# Varying a nanobody against a bacterial HPt domain protein

The surface this nanobody covers is mostly helical, with acidic side chains lying among nonpolar and aromatic ones. It belongs to an HPt domain-containing protein from an unclassified bacterium, and the sequence shown may be just one domain of that protein.

Target: MSVETSTVESVLNLAEAMSNLDGDTELLQEIMEIFLETAEGQLAAIQSGIEAGDVKQVAVDAHGMKGGASNFCARNFVNCALKLELKAKEGNLDGAQELLDNMQEAFRELQEVATFINWDEVEKNWNN

Starting nanobody: EVQLVESGGGVVQPGGSLRLSCAASGFTISSYLMYWYRQAAGIERELIAAILISHLTYYVDSVKGRFTISRDNSENTMYLQMNSLRAEDTGLYYCARLDKFPRKNGENPEEFASWGQGTLVTVSS

Folding the sequences together gives this model.
Amino acid sequence: MSVETSTVESVLNLAEAMSNLDGDTELLQEIMEIFLETAEGQLAAIQSGIEAGDVKQVAVDAHGMKGGASNFCARNFVNCALKLELKAKEGNLDGAQELLDNMQEAFRELQEVATFINWDEVEKNWNN
Amino acid sequence: EVQLVESGGGVVQPGGSLRLSCAASGFTISSYLMYWYRQAAGIERELIAAILISHLTYYVDSVKGRFTISRDNSENTMYLQMNSLRAEDTGLYYCARLDKFPRKNGENPEEFASWGQGTLVTVSS
């Protein structure tokens, strides 16, 4: 669909997420709510880790957020978290601030898109 | 003080076009998630379009390809260009600003939004 140049679907792929969870809408909603509720604290911990030069903490925290966001197929966030994780695993935090900034922007997009989710329609579309 | 003033509504024939404006004051429009909603008589208000802080846009299926949301930061104004209007597009059109993201009890963004007064669009032959 070419009109989706402006596509919020590239931020969050609910059809894929539902497929991965065998149509469990309540679980998907719960996982997303927990992620959104805890993400700011986790991002702040990554920021502190970068400032402290703690490559292990940054790698672990980025890995955890990547895993959490993968459950609901937030592709842009997952990609940003992966880049930061890999950087930290190389033992080098040069440029990590820019990667965290990108990750924070991807999180903001996810927050915005989440306000559009019509969970009744998500469940209806799965059940067809 | 946050204010949103819609304008541009009117009477138009099916197939016609209108451009709605939402003039914002008290805040910078590009710093917030902004919405257009509409309400037909006897029906709950429905989201029809949104423009994200990142400039990505969202449309419900019934208006995709016909409506375009945009904003002009120099005028602090959001727009809704409505083309190929149909009778079912008749209603009161509201712009809204999301004041904060829903969290524990925020399943409906309408509970966390500031609203304008609306502008009436009538599509009739």

All structures and binding changes described here are computed predictions, not observations. Residues are numbered sequentially along each chain, not by an antibody scheme. Mutations are always in the binder, and each trial is built on and compared with the best design so far.

## Trial 1: A50→L and L52→S

In CDR2, A50 rests against target F116, while L52 touches target E112 and F116. The variant's predicted grip on the target loosens sharply, and both mutations are dropped. No reliable pose emerges. Leucine may crowd target F116, or serine may offer too little packing surface.

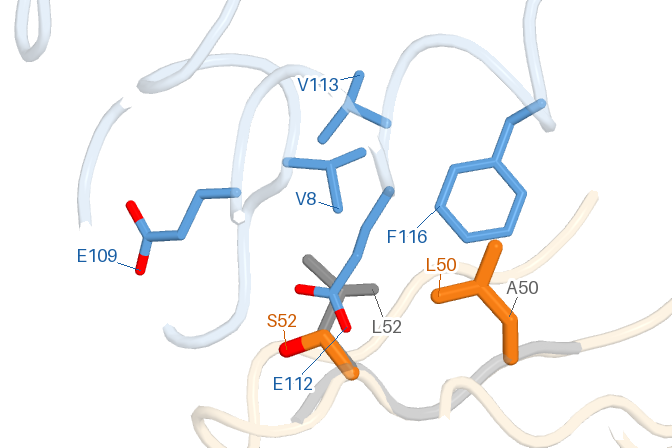
A50→L and L52→S laid onto the earlier pose near target E112 and F116, with old side chains gray, new ones orange and target residues blue. Here and below, any dashes link polar atoms that lie close in one sampled model; the description keeps to bonds found in a majority of the models.

## Trial 2: T57→S and Y58→L

Further along CDR2, T57 grazes target S6 and V8, and Y58 leans on target F116. The computed effect of the change is a looser hold, so it is set aside. The variant cannot be placed with confidence. Losing the aromatic ring beside target F116 is a plausible cause, though T57→S may contribute.

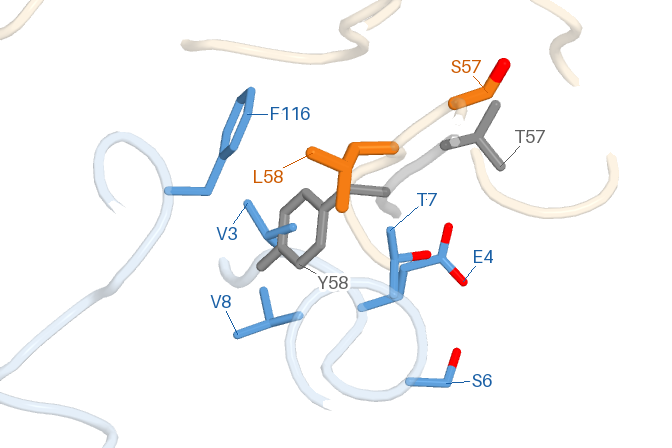
T57→S and Y58→L near target S6, V8 and F116.

## Trial 3: I53→T

I53 in CDR2 lies against target E112 and hydrogen-bonds to it through the backbone. Carrying I53→T, the binder forms a stronger predicted interaction than the best design so far, and the mutation is kept.

Threonine preserves both contacts and adds a side-chain hydrogen bond to target E112, while the backbone of binder S31 gains one to target R108. A hydroxyl probably suits this spot because it can donate to the carboxylate, which isoleucine's side chain cannot.

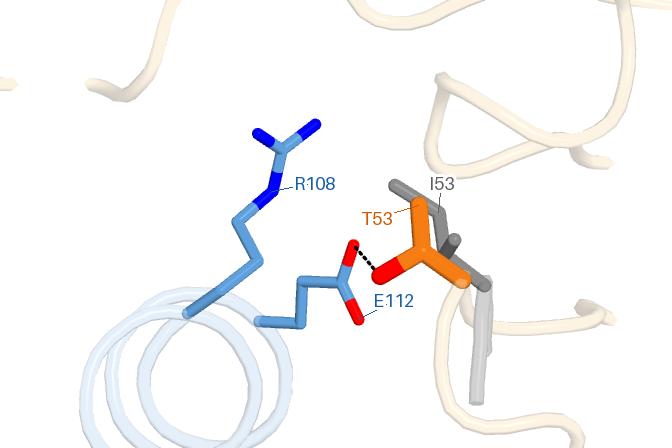
I53→T beside target R108 and E112.

## Trial 4: T53→K and F101→T

T53 bonds to target E112, and F101 in CDR3 lies across target R108, Q111, E112 and T115. In terms of predicted binding, the pair makes the binder far inferior to the best design so far and is discarded. The pose is uncertain, but losing either the short hydrogen-bond donor or the broad ring could be responsible.

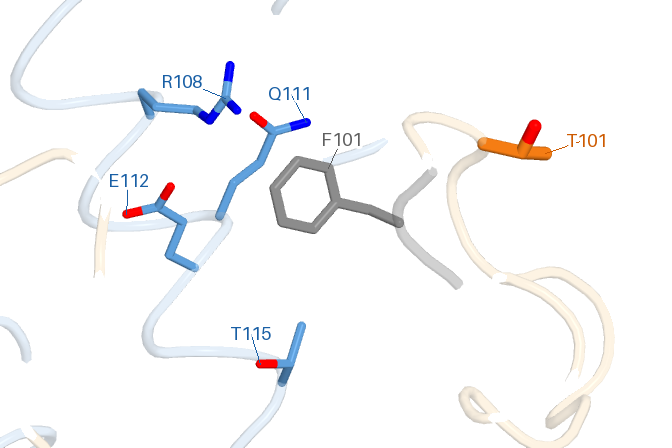
F101→T laid onto the earlier pose near target R108, Q111, E112 and T115.

## Trial 5: L52→T and N105→F

L52 contacts target E112 and F116, while N105 in CDR3 touches and hydrogen-bonds to target Q29. Applied to the best design so far, these mutations are predicted to favor binding, and both are carried forward.

T52 keeps leucine's partners. F105 gives up the old hydrogen bond but spreads over target Q29, M32, E33, A114 and W119, and its backbone bonds to target E33. Covering this partly nonpolar patch may explain the gain, although neither mutation is tested alone.

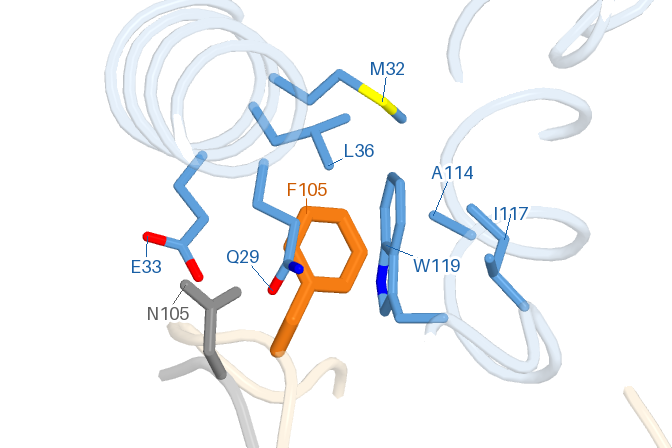
N105→F among target Q29, M32, E33, A114 and W119.

## Trial 6: S54→I and L56→Y

In CDR2, S54 hydrogen-bonds to target E109, and L56 lies along target S6, T7 and V8. The modelled grip of this variant loosens greatly, and it is not kept.

I54 touches target E109 without bonding, and Y56 meets target T5 and V8. Binder F105 picks up target L36, but binder Y35 loses its hydrogen bond to target T115. The lost bonds probably outweigh the new packing.

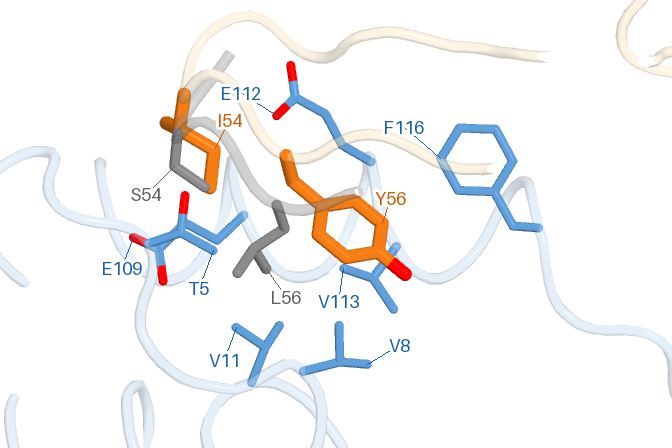
S54→I and L56→Y near target T5, V8 and E109.

## Trial 7: L33→Y

L33 in CDR1 sits against target E112 and T115. The change to tyrosine gives a much looser predicted hold, so leucine stays. No dependable pose is found. The larger, rigid ring may not fit against the helix.

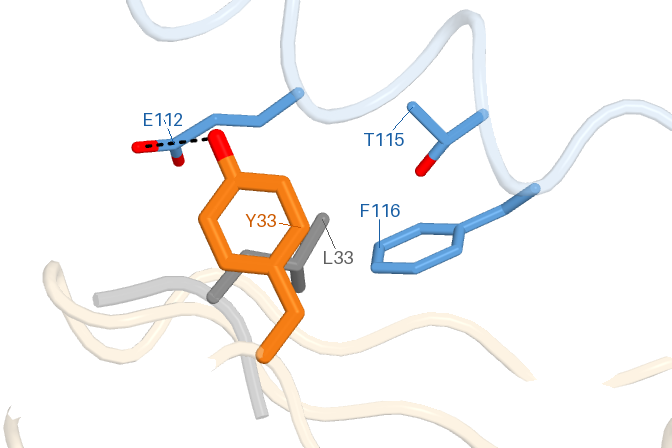
L33→Y beside target E112, T115 and F116.

## Trial 8: T52→N

T52 nestles against target E112 and F116. Carrying T52→N, the binder is expected to interact far more weakly than the best design so far, and threonine remains. The variant has no trustworthy pose. Its amide may lack the nonpolar surface that both leucine and threonine offer the target's ring.

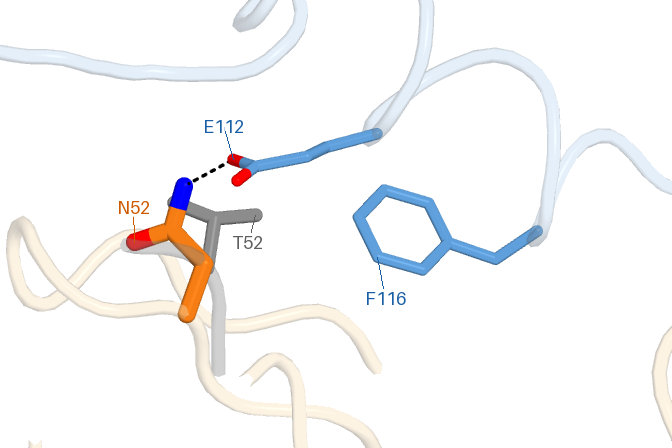
T52→N beside target E112 and F116.

## Trial 9: L33→Q and K104→N

L33 touches target E112 and T115, and K104 in CDR3 rests on target E33. For binding the target, the pair is predicted to be inferior to the best design so far and is left behind.

Q33 hydrogen-bonds to target T115 and the backbone of target E112, and N104 still touches target E33. Binder F105 and P109 gain contacts with target L36 and T115, respectively. The new bonds may not repay the cost of pulling glutamine out of water, or lysine's charge may be missed.

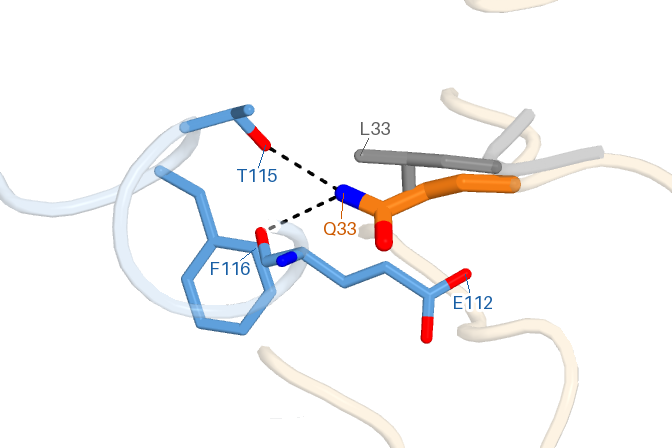
L33→Q near target E112, T115 and F116.

## Trial 10: F105→P and P109→V

F105 covers target Q29, M32, E33, A114 and W119, while P109, also in CDR3, has no lasting target contact. Applied to the best design so far, the mutations favor computed binding, and both are adopted.

P105 touches target M32, E33 and W119, with its backbone hydrogen bond now going to W119 instead of E33. V109 only brushes target T115. Binder R103 gains a salt bridge to target E37, and binder G106 a backbone-to-backbone bond with target A114. Together, the mutations seem to reshape the loop for a better fit.

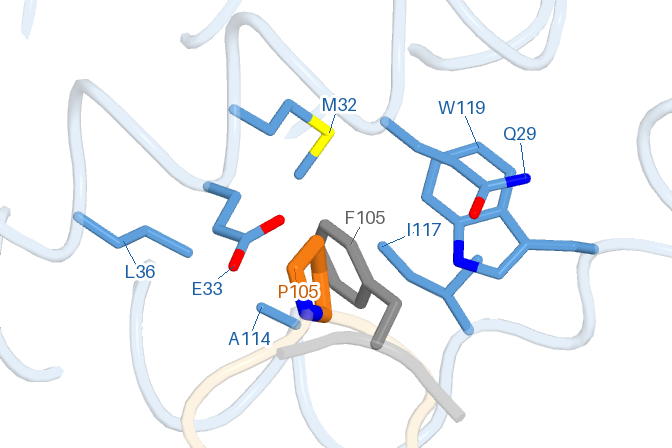
F105→P among target M32, E33, A114 and W119.

## Trial 11: K104→A and E107→Q

In CDR3, K104 lies on target E33, and E107 skims target T115. The variant's expected grip loosens markedly, and it is dropped. A104 scarcely reaches target E33, Q107 remains marginal, and the binder shifts position. Removing a long, positive side chain beside an acidic residue may unsettle the loop, though E107→Q could share the blame.

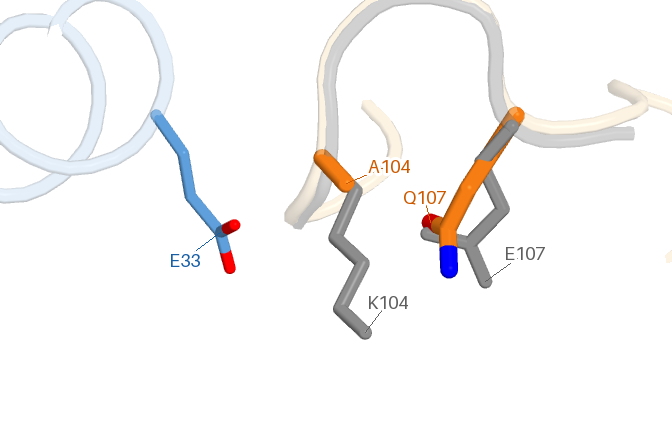
K104→A and E107→Q, shown with target E33.

## Trial 12: H55→G and E107→P

H55 in CDR2 makes no persistent target contact, and E107 only grazes target T115. The predicted effect on the binder's hold is a loosening, so neither mutation is kept.

G55 likewise has no steady partner, P107 brushes target T115 and I117, and binder F101 loses contact with target R108. Glycine and proline both alter backbone flexibility, so the harm may be indirect.

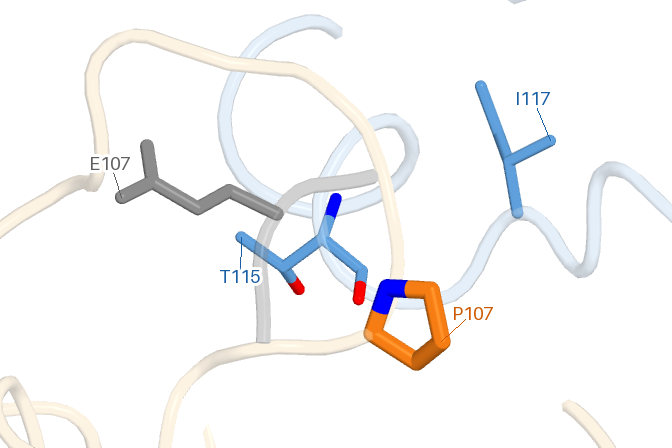
E107→P near target T115 and I117, with the old binder laid onto the new pose.

## Trial 13: A50→V

The small A50 meets target F116. Carrying A50→V, the binder forms a far weaker modelled interaction than the best design so far, and alanine is retained. No convincing pose results. There seems to be little room beyond a methyl group here, which also fits the leucine result in trial 1.

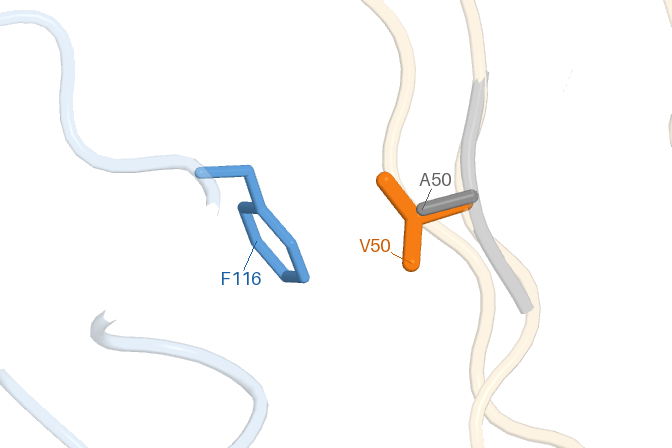
A50→V laid onto the earlier pose beside target F116.

## Trial 14: T53→D and F101→K

T53 hydrogen-bonds to target E112, and F101 spans target R108, Q111, E112 and T115. In terms of computed binding, the variant is far inferior to the best design so far and is discarded.

D53 places a negative charge close to target E112, while K101 touches and hydrogen-bonds to target Q111 alone. Repulsion and reduced packing probably both matter.

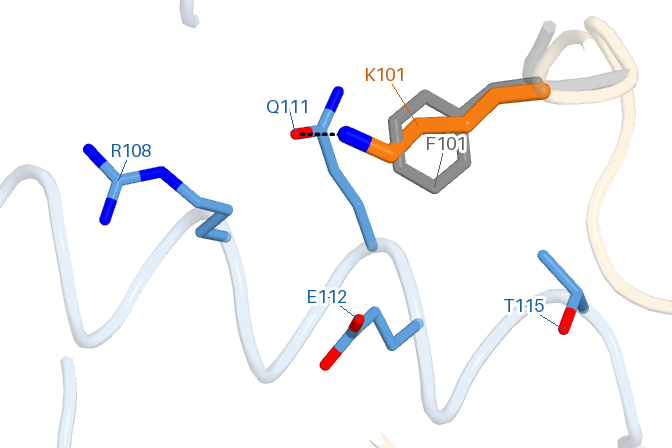
F101→K near target R108, Q111, E112 and T115.

## Trial 15: F101→E

Here only F101 changes, at its seat on the target helix between R108 and T115. Applied to the best design so far, F101→E is predicted to disfavor binding strongly, so phenylalanine stays. The pose is unresolved. Glutamate likely fails to replace the ring's packing and may be repelled by target E112.

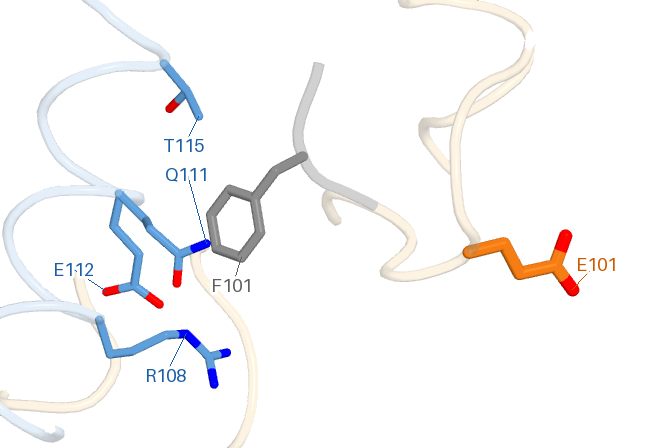
F101→E laid onto the earlier pose near target R108, Q111, E112 and T115.

## Trial 16: A50→E and S54→D

A50 touches target F116, and S54 bonds to target E109. The predicted grip loosens severely, and the pair is set aside. With no reliable pose, the likely causes are a bulky charge against target F116 and repulsion from target E109.

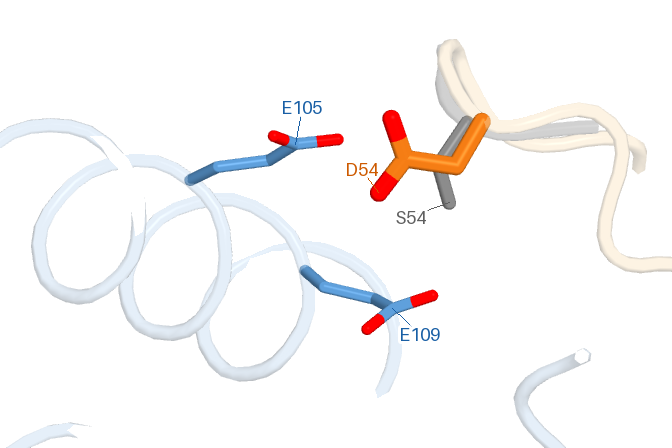
S54→D laid onto the earlier pose near target E105 and E109.

## Trial 17: S31→K and Y58→F

S31 in CDR1 bonds through its backbone to target R108, and Y58 lies against target F116. The change leaves a looser computed hold and is not adopted.

Both contacts survive. Binder L33 and Y35 even gain contact with target F116, and binder R103 with target E33. The contacts do not explain this result.

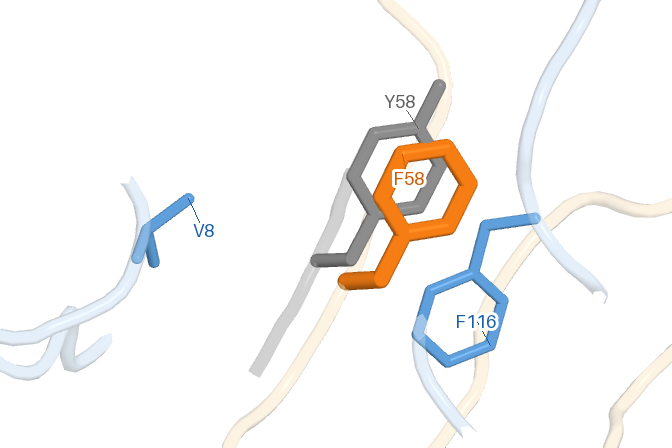
Y58→F beside target V8 and F116.

## Trial 18: T52→Y and K104→Q

T52 contacts target E112 and F116, and K104 contacts target E33. Carrying both mutations, the binder has a far weaker predicted interaction than the best design so far, which stands. The variant cannot be confidently positioned. Tyrosine may be too large for the site, and losing lysine's charge may add to the cost.

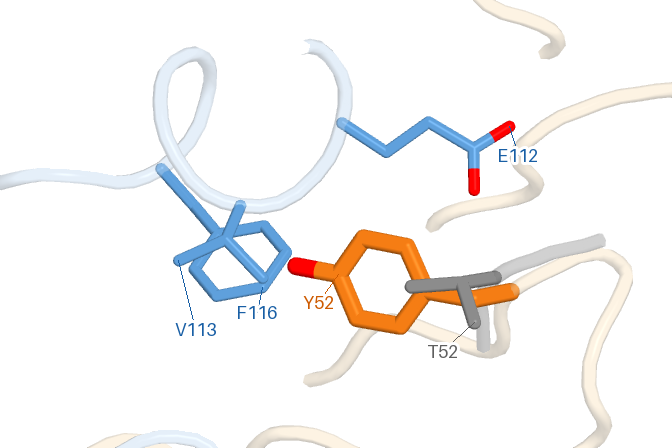
T52→Y laid onto the earlier pose near target E112, V113 and F116.

## The overall best design

The best design comes from trial 10 and is predicted to bind far better than the start, with a confidently modelled interface. It differs from the start by L52→T, I53→T, N105→P and P109→V.

Final nanobody: EVQLVESGGGVVQPGGSLRLSCAASGFTISSYLMYWYRQAAGIERELIAAITTSHLTYYVDSVKGRFTISRDNSENTMYLQMNSLRAEDTGLYYCARLDKFPRKPGENVEEFASWGQGTLVTVSS

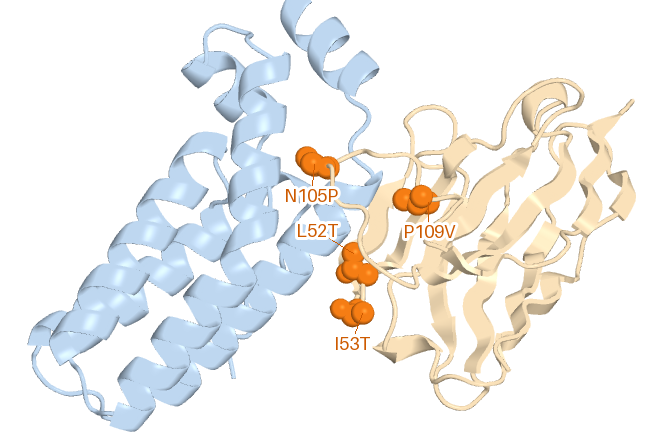
The final complex, with the target pale blue, the binder pale orange and side chains that differ from the start as orange spheres.

## What this target wants from a binder

Around target F116, the predictions favor a close fit from binder L47, A50, T52 and Y58. Binder position 50 does best with tiny alanine, and position 52 with a modest side chain offering some nonpolar surface.

Along the target helix from R108 to T115, they favor leucine at binder position 33 and an aromatic ring at 101. Hydroxyls on binder Y35, T53 and S54 supply hydrogen bonds to target T115, E112 and E109, respectively.

In CDR3, the favored design sets binder R103 and K104 against the acidic patch of target E33 and E37, while the backbone of binder P105 and G106 bonds to target W119 and A114. The evidence here comes from paired mutations, so it supports the arrangement more than any single residue.

The predictions argue against extra bulk at binder positions 33, 50 and 52, an amide at 52, and acidic side chains at 50, 53, 54 or 101, though several of these are tested only in pairs. Added contacts alone do not ensure better predicted binding, and side chains matched to the available space and local charge generally fare best.